Antibody Variants Against a Bacillales Pullulanase

How does an antibody grip a surface crowded with negative charge? This site on pullulanase from Bacillales mixes aspartates and glutamates with hydrophobic side chains and stretches of loop backbone. Covering a carboxylate or a backbone polar group strips away water, a cost that a binder has to repay through the contacts it makes.

The target sequence, which may be a single domain of the enzyme: MEITGHTVELLNDPTGIIEGDRYEFFLDLDLDEEDELYTEGGVKLRVLFAAHDGREWIANYDFIEAATGKAMGFALEEDEEKEVLDYCRTHKDA

The starting antibody Fv: VH: QVQLVQSGAEVKKPGASVKVSCKGSGYTFTDYTMHWVRQAPGQRLEWIGEIYPKNGKTKYNQKFKGRVTLTVDISASTAYMELSSLRSEDTAVYYCARGGKGIRSLIWGQGTLVTVSS VL: DVVMTQSPLSLPVTPGEPASISCRSSQSLVDKLGKTYLNWYLQKPGQSPQLLIYGASYRASGVPDRFSGSGSGTDFTLKISRVEAEDVGVYYCMQNLQLPTTFGQGTKVEIK

Co-folded model of the target and the binder:
């Protein structure tokens, strides 16, 4: 799984209830056709990335079929979660 | 097309060892965990363990207490399960199964019957 | 270990009629990120298990839409809207959230 690009948006919490910052990422993935995630319409990974008091974590994610917006029900493996976290950490201000 | 082809049936005596092979094709062998599961006659499916071919990391069901060894030969795209100190209750069909990127779903080989009898 | 309990264990059906299989886990199968680790497999006579449903409700590629999964937490259901002759075999639920991976007892579906 290779991340080839993204969009990111800092989410606004006008209520002030949520501590720290939340970023919504949509990651573009380059997938081999043999991959279970592969679909002709493409796949994006939606990530809710959180940052608070020097801590950073993935609050939520979904694999999204790009053509339909439909969640695919897939999960990241442990090393993939780390790769996604590192990507979001380094790209939240881009 | 993903395929897992296992070695043929084995007949063993109590106390012996068996080594079952599982050749994967149609996918990048090192990118997916390989699991081993068995089914004794009339019993539940039972997970034995898994190996990640990229780094050789293994996880084992404690029930098998060091009697099982999982290995891979990356150049041959082949996984191996060795079960030692065989008992009659180890008579079962043994499956390899490739782990998936989904919610850890499995794609199964055809099974290998291992019969342990005196 | 997470105990998986299926019911019924035997399910005779008439072709064209619906079928429903229950699976209950002794612990929640939902991780910290909201992902559910419940899969359904079908083992047809003389064959290895094949994946039908993953993540409780998602059909695997190539699986007919007469198969559907539902449920959350600890209670799950597999439904076949109209059983066909090719659907006979043993259906298993499986959890892969916690090691060891564990399976239900199986539900034998057969034509009566």
């Amino acid at each position: 799984m290779e991340i080839t690009g993204h969009t990111v948006e800092l989410l606004n919490d006008p209520t002030g209830i949520i501590e720290g910052d939340r970023y919504e990422f949509f990651l573009d993935l380059d997938l081999d056709e043999e991959d279970e995630l592969y679909t002709e319409g493409g796949v994006k990974l939606r990530v809710l990335f959180a940052a608070h008091d020097g801590r950073e974590w993935i609050a939520n994610y979904d694999f999204i079929e790009a053509a339909t917006g439909k969640a695919m029900g897939f999960a990241l493996e442990e090393d993939e979660e780390k790769e996604v976290l590192d990507y979001c950490r380094t790209h939240k201000d881009a | 097309q993903v395929q897992l082809v296992q070695s043929g049936a084995e007949v063993k005596k109590p106390g012996a060892s068996v080594k079952v092979s599982c050749k994967g094709s149609g996918y990048t062998f090192t990118d997916y965990t390989m699991h081993w599961v068995r089914q004794a006659p009339g019993q539940r499916l039972e997970w034995i363990g898994e190996i990640y071919p990229k780094n050789g990391k293994t996880k084992y069901n404690q029930k098998f207490k060091g009697r099982v060894t999982l290995t891979v030969d990356i150049s041959a795209s082949t996984a191996y399960m060795e079960l030692s100190s065989l008992r009659s209750e180890d008579t079962a069909v043994y499956y390899c199964a490739r782990g998936g990127k989904g919610i850890r779903s499995l794609i199964w080989g055809q099974g290998t019957l291992v019969t342990v009898s005196s | 270990d997470v105990v998986m309990t299926q019911s019924p264990l035997s399910l005779p059906v008439t072709p064209g009629e619906p079928a429903s299989i229950s699976c209950r886990s002794s612990q929640s199968l939902v991780d910290k990120l909201g992902k559910t680790y419940l899969n359904w497999y079908l083992q047809k006579p003389g064959q290895s298990p094949q994946l039908l449903i993953y993540g409780a409700s998602y059909r695997a590629s190539g699986v007919p839409d007469r198969f559907s999964g539902s449920g959350s937490g600890t209670d799950f259901t597999l439904k076949i809207s109209r059983v066909e002759a090719e659907d006979v075999g043993v259906y298993y639920c499986m959890q892969n959230l916690q090691l060891p991976t564990t399976f239900g007892q199986g539900t034998k579906v057969e034509i009566k």

Every structure and every change in binding described here comes from computation, with nothing measured at the bench. Binder residues are marked HC (heavy chain) or LC (light chain), and unmarked residues belong to the target. Numbering runs sequentially along each chain and follows no antibody scheme. Each round edits the baseline, the best design up to that point.

Round 1. HC G102, in CDR-H3, only grazes the target's F74 and A75. What does HC G102R do? Prediction: binding is improved, and the variant becomes the baseline. The arginine forms salt bridges with D35 and E80 and lies against L37 and F74, while its backbone hydrogen-bonds to E36 and A75. The pose shifts, breaking the salt bridge from HC R98 to E36 and bringing HC D31 near the like-charged E34. A long cation that pairs with acids and covers nonpolar surface probably outweighs those costs.

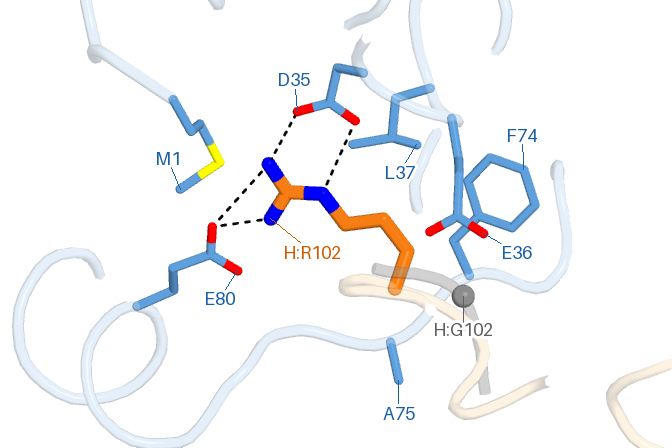
HC G102R, with the old residue in gray, the new side chain in orange and target residues, including D35, L37, F74 and E80, in blue. In every panel, a dashed line is a polar contact in that particular model; the discussion ignores those that don't recur across predictions.

Round 2. LC L33, in CDR-L1, rests against I58, Y61 and E81. How does LC L33Y compare? Prediction: it scores above the baseline and is carried forward. Tyrosine keeps these contacts and adds a hydrogen bond to E81, in a target helix, while HC R98 regains its bridge to E36. A ring with a polar tip seems well suited to a spot where hydrophobic surface meets a carboxylate.

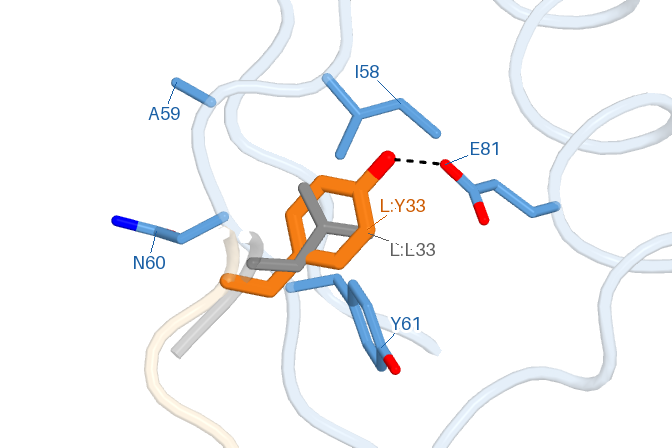
LC L33Y beside the target's I58, Y61 and E81.

Round 3. LC K35, also in CDR-L1, lies along Y61 in a target strand, hydrogen-bonds to its backbone and forms a salt bridge with D62. What follows from LC K35N? Prediction: computed affinity is lower, so the lysine stays. Asparagine hydrogen-bonds to Y61, but the packing and the D62 bridge disappear, as does a bridge from LC K32 to E81. A short, neutral amide apparently cannot replace lysine's reach and charge.

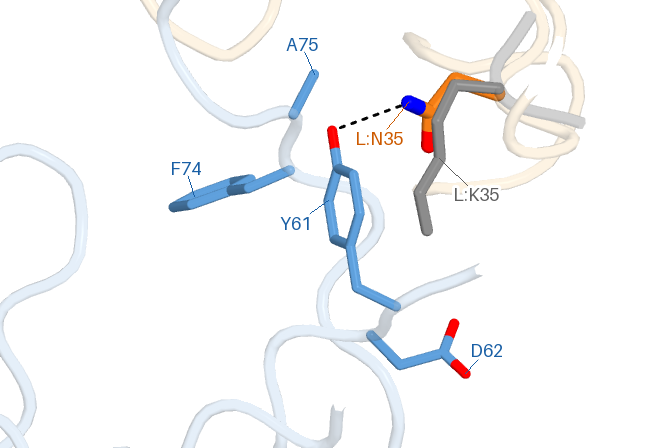
LC K35N with the target's Y61 and D62.

Round 4. In CDR-H3, HC K101 bonds to E36 through its backbone and HC I107 has no lasting target contact; LC K35 holds Y61 and D62. What is the effect of HC K101R/HC I107L/LC K35S? Prediction: binding is reduced, and the baseline stands. HC R101 gains a salt bridge with E80, HC L107 stays out of contact, and LC S35 merely brushes Y61, F74 and A75. Loss of LC K35 is a plausible cause given round 3, although the edits are not separated here.

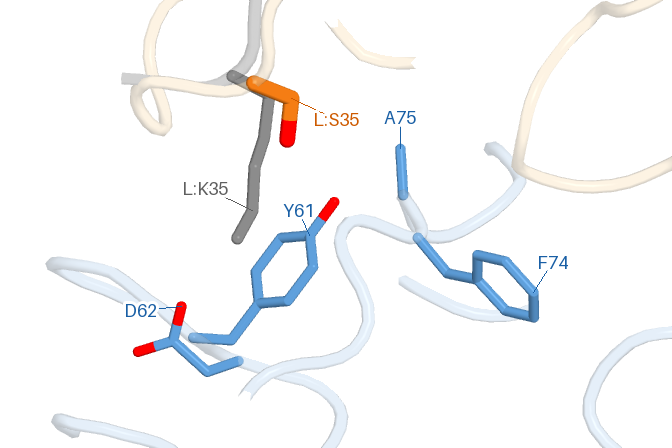
LC K35S near the target's Y61, D62, F74 and A75.

Round 5. HC K101 and LC K35 start with those same contacts, while LC T101, in CDR-L3, has no stable partner on the target. Where does HC K101Y/LC K35I/LC T101I rank? Prediction: the variant scores below the baseline and is dropped. HC Y101 keeps the backbone bond to E36 and leans on E77, and LC I101 remains unengaged. LC I35 meets Y61 and A75 but makes neither of lysine's polar bonds, a loss that nonpolar contact may be unable to repay.

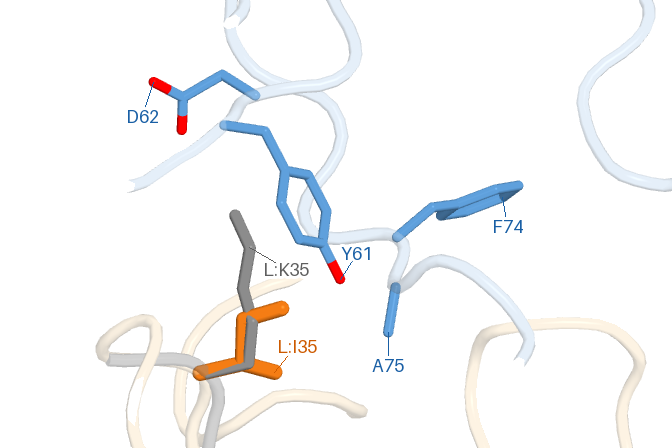
LC K35I with the target's Y61, D62 and A75.

Round 6. HC T28, in CDR-H1, hydrogen-bonds to E34. What happens with HC T28N? Prediction: binding is essentially unchanged, and the baseline keeps its threonine. Asparagine makes no persistent contact, which suggests that this bond contributes little, perhaps because water serves the glutamate about as well.

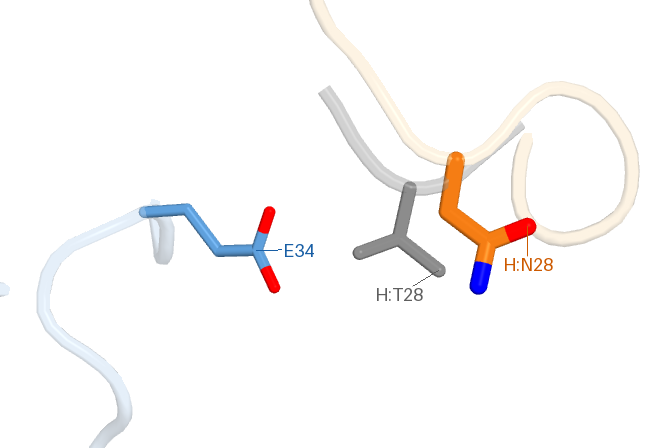
HC T28N and the target's E34.

Round 7. HC R98 forms a salt bridge with E36, which also bonds to the backbone of HC K101. The framework residue LC Y54 covers G73 and F74 and hydrogen-bonds to the backbone of M72. How does HC R98I/HC K101V/LC Y54D fare? Prediction: expected affinity is far lower, and the edits are discarded. No reliable pose emerges, so new contacts cannot be described. Removing positive charges and replacing an aromatic ring with an acid would plausibly disfavor this acidic site, but no single edit can be blamed.

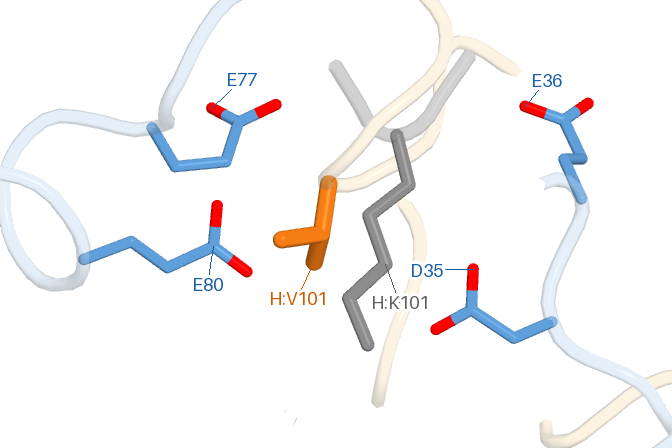
HC K101V, with the variant overlaid on the earlier design's pose, near the target's D35, E36, E77 and E80.

Round 8. LC Y33 sits against I58, Y61 and E81, with a hydrogen bond to E81. What does LC Y33W bring? Prediction: binding is reduced, so tyrosine remains. Tryptophan still contacts Y61 and E81, but its hydrogen bond goes to the backbone of I58, and LC K32 loses its bridge to E81. With leucine also ranking below tyrosine, a well-placed hydroxyl seems to matter more than bulk.

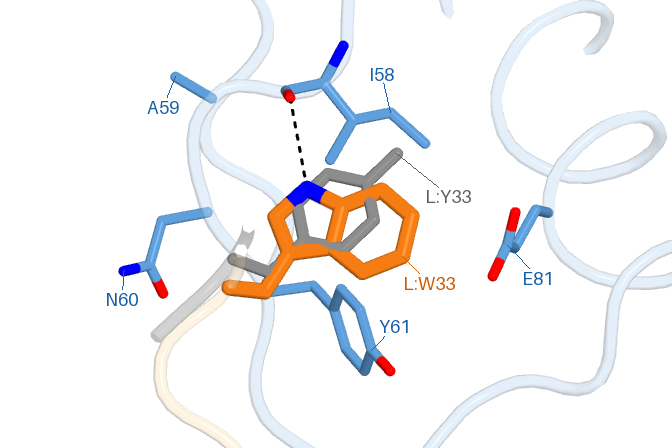
LC Y33W among the target's I58, Y61 and E81.

Round 9. HC Y27, in CDR-H1, makes no sustained contact with the target. What comes of HC Y27A? Prediction: it scores about level with the baseline, which is retained. Alanine makes no contact either, and a new contact between HC K101 and E77 brings no evident benefit. The ring appears dispensable in this setting.

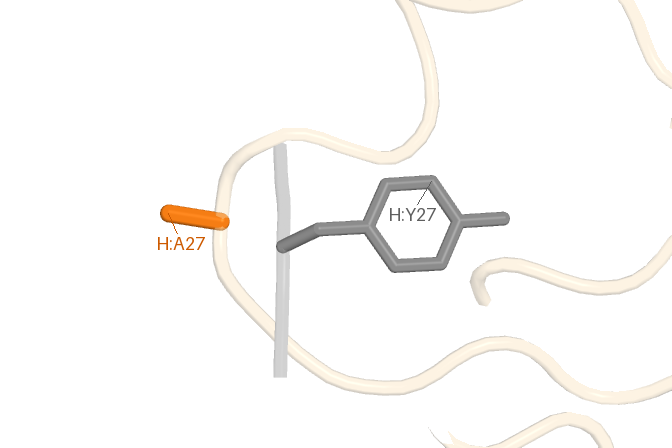
HC Y27A, with the old binder overlaid on the new pose and no target residue near enough to draw.

Round 10. LC Y58, in CDR-L2, lies over M72 and G73. How does the design respond to LC Y58T? Prediction: binding is greatly reduced, and the edit is set aside. Threonine only skims G73, and nearby LC Y54 loses its hydrogen bond to the M72 backbone. Glycine leaves the main chain accessible to a flat ring, so the two tyrosines probably work together to hold this loop.

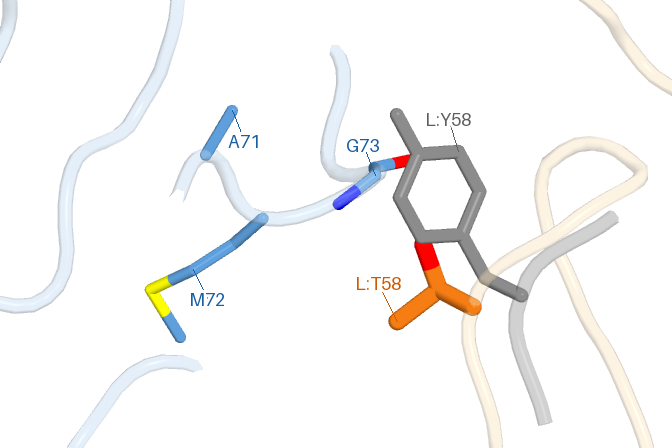
LC Y58T beside the target's A71, M72 and G73.

Round 11. LC K35 engages Y61 and pairs with D62. What does LC K35I do alone? Prediction: modelled affinity is lower, leaving the baseline in place. Isoleucine still touches Y61 but loses the backbone hydrogen bond and the salt bridge, and LC K32 parts from E81. This edit is thus enough to cause a decline without its companions from round 5, likely because the position needs a charged tip.

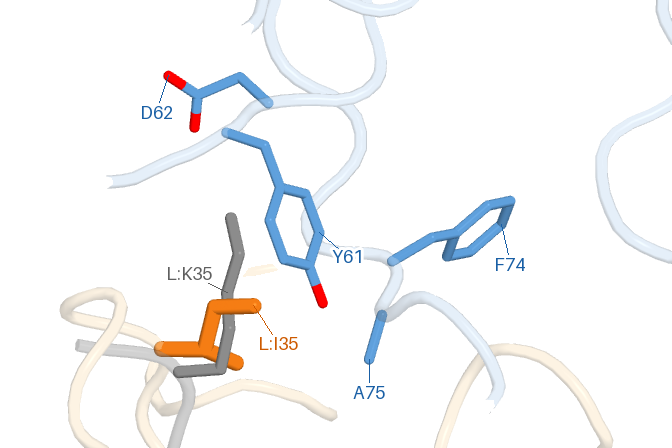
LC K35I next to the target's Y61, D62, F74 and A75.

Round 12. HC Y27 has no regular partner on the target. What about HC Y27F? Prediction: binding is about the same, and the edit is not adopted. Phenylalanine is likewise unengaged. Taken with the alanine variant, this suggests a tolerant position.

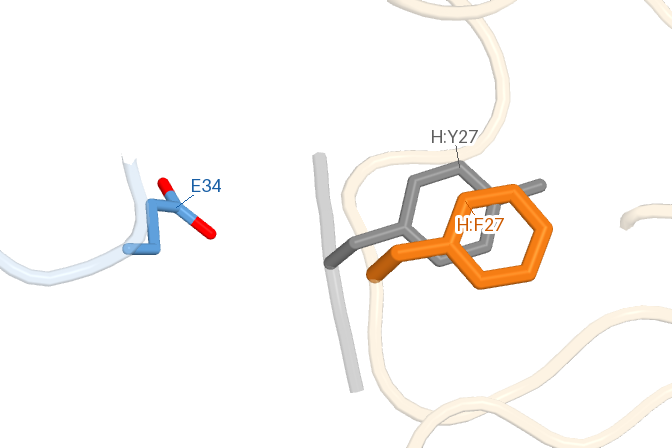
HC Y27F and the target's E34.

Round 13. HC Y32, in CDR-H1, lightly touches E34 and E36; HC G100, in CDR-H3, just reaches E36; and LC T101 has no lasting contact. Where does HC Y32H/HC G100F/LC T101V land? Prediction: it scores above the baseline and replaces it. HC H32 hydrogen-bonds to E34, HC F100 grazes D35, L37 and E77, and LC V101 stays out of contact. Both HC K101 and HC R102 gain salt bridges to the target's D32, and HC I103 takes over L37 from HC R102, while LC K32 loses its bridge to E81. A better fit to the acidic loop may explain the gain, but credit belongs to the edits as a set.

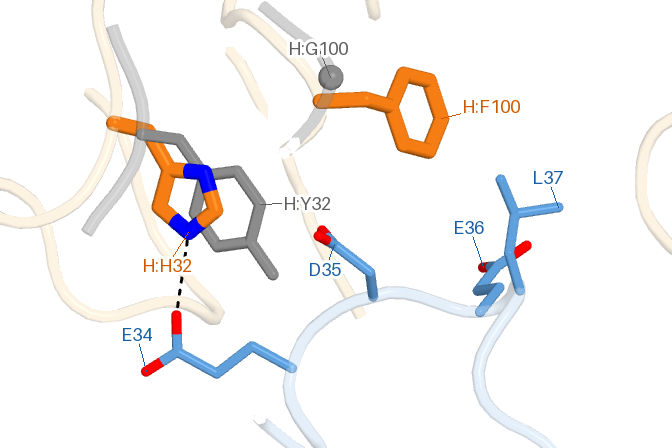
HC G100F and HC Y32H along the target's E34, D35, E36 and L37.

Round 14. HC H32 bonds to E34; LC Y33 contacts I58, A59 and Y61 and bonds to E81; LC Y54 covers L37, G73 and F74 and bonds to the M72 backbone. What results from HC H32Y/LC Y33L/LC Y54S? Prediction: binding is reduced, and none of the edits is kept. HC Y32 only brushes E34 and E36, LC L33 retains just I58 and Y61, and LC S54 loses steady contact. The bridges to D32 also vanish. The decline probably reflects losses spread across both chains.

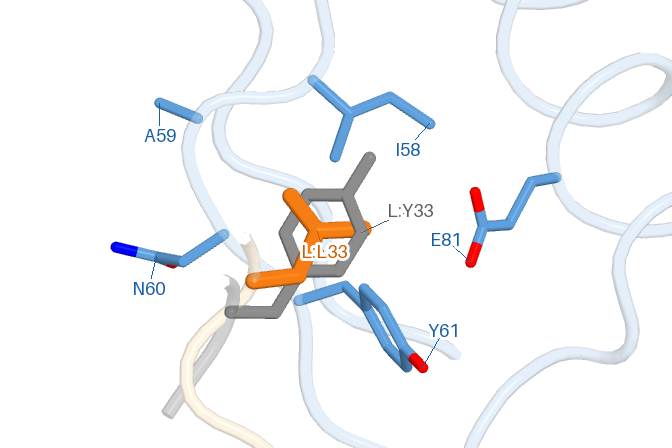
LC Y33L with the target's I58, A59, Y61 and E81.

Round 15. HC Y27 now sits at the fringe of E34, LC Y33 spans I58, A59, Y61 and E81, and LC Y54 holds L37 and the stretch from M72 to F74. How does HC Y27N/LC Y33I/LC Y54G compare? Prediction: it scores far below the baseline, which stands. The pose is too uncertain to assign contacts. Since HC Y27 tolerates other replacements, the lost LC tyrosines are the likelier cause, though that remains an inference.

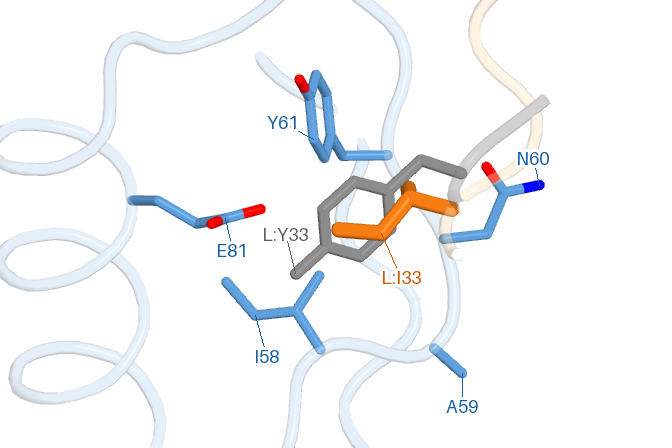
LC Y33I near the target's I58, A59, Y61 and E81.

Round 16. HC H32 bonds to E34, HC K101 pairs with D32, and LC Y54 engages L37, M72, G73 and F74. What is the outcome of HC H32V/HC K101R/LC Y54V? Prediction: computed affinity is much lower, and the baseline is kept. HC V32 has no stable contact, HC T28 loses its bond to E34, and LC V54 retains only F74. HC R101 turns to E77 and forms bridges with D79 and E80, while both bridges to D32 are lost. New salt bridges apparently cannot offset the combined loss of packing and polar bonds.

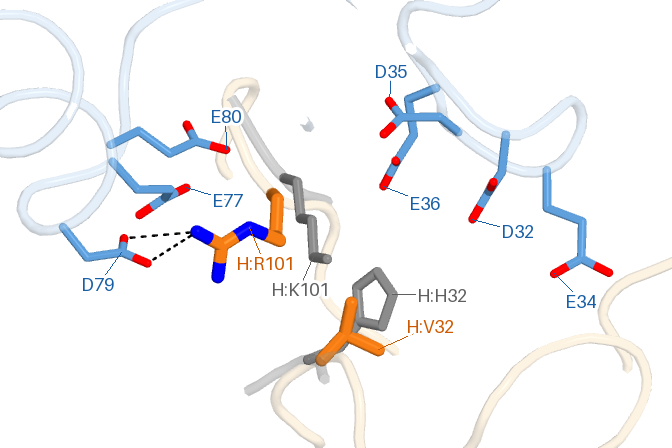
HC K101R and HC H32V with the target's D32, E34, E77, D79 and E80.

The best design overall comes from round 13. It carries HC Y32H/HC G100F/HC G102R and LC L33Y/LC T101V, scores far above the start and has a confidently predicted interface.

Its sequence: VH: QVQLVQSGAEVKKPGASVKVSCKGSGYTFTDHTMHWVRQAPGQRLEWIGEIYPKNGKTKYNQKFKGRVTLTVDISASTAYMELSSLRSEDTAVYYCARGFKRIRSLIWGQGTLVTVSS VL: DVVMTQSPLSLPVTPGEPASISCRSSQSLVDKYGKTYLNWYLQKPGQSPQLLIYGASYRASGVPDRFSGSGSGTDFTLKISRVEAEDVGVYYCMQNLQLPVTFGQGTKVEIK

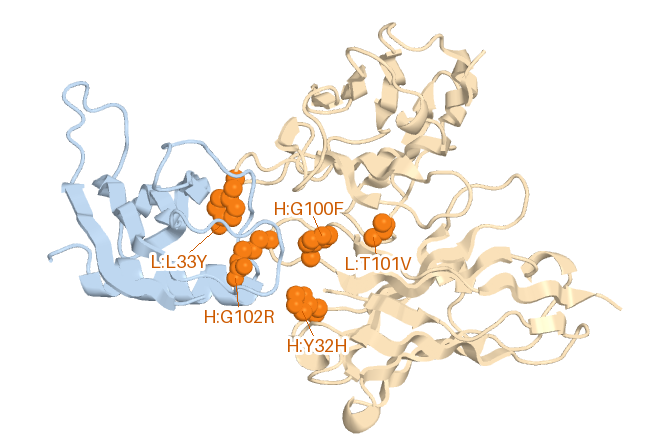
The whole final complex, with the target in pale blue, the binder in pale orange and side chains that differ from the start as orange spheres.

What does this target want from a binder? The predictions favor positive charge placed where it can also pack. HC R102 bridges D32 and E80 while lying against F63 and F74, and LC K35 pairs with D62 while holding Y61. Around them, HC R98 and HC K101 meet D35 and D32, HC H32 bonds to E34, and HC I103 covers L37 and F74, although the separate worth of these supporting residues is untested. The predictions also favor tyrosines: LC Y33 for its packing and its bond to E81, LC Y58 over M72 and G73, and probably LC Y54, whose replacements all rank lower but always come with other edits.

HC Y27 and HC T28 appear to tolerate the substitutions tried on their own. The changes to avoid, by these predictions, are a shorter, neutral residue in place of LC K35, leucine or tryptophan in place of LC Y33, and small side chains in place of the rings that cover the target's loop from M72 to F74.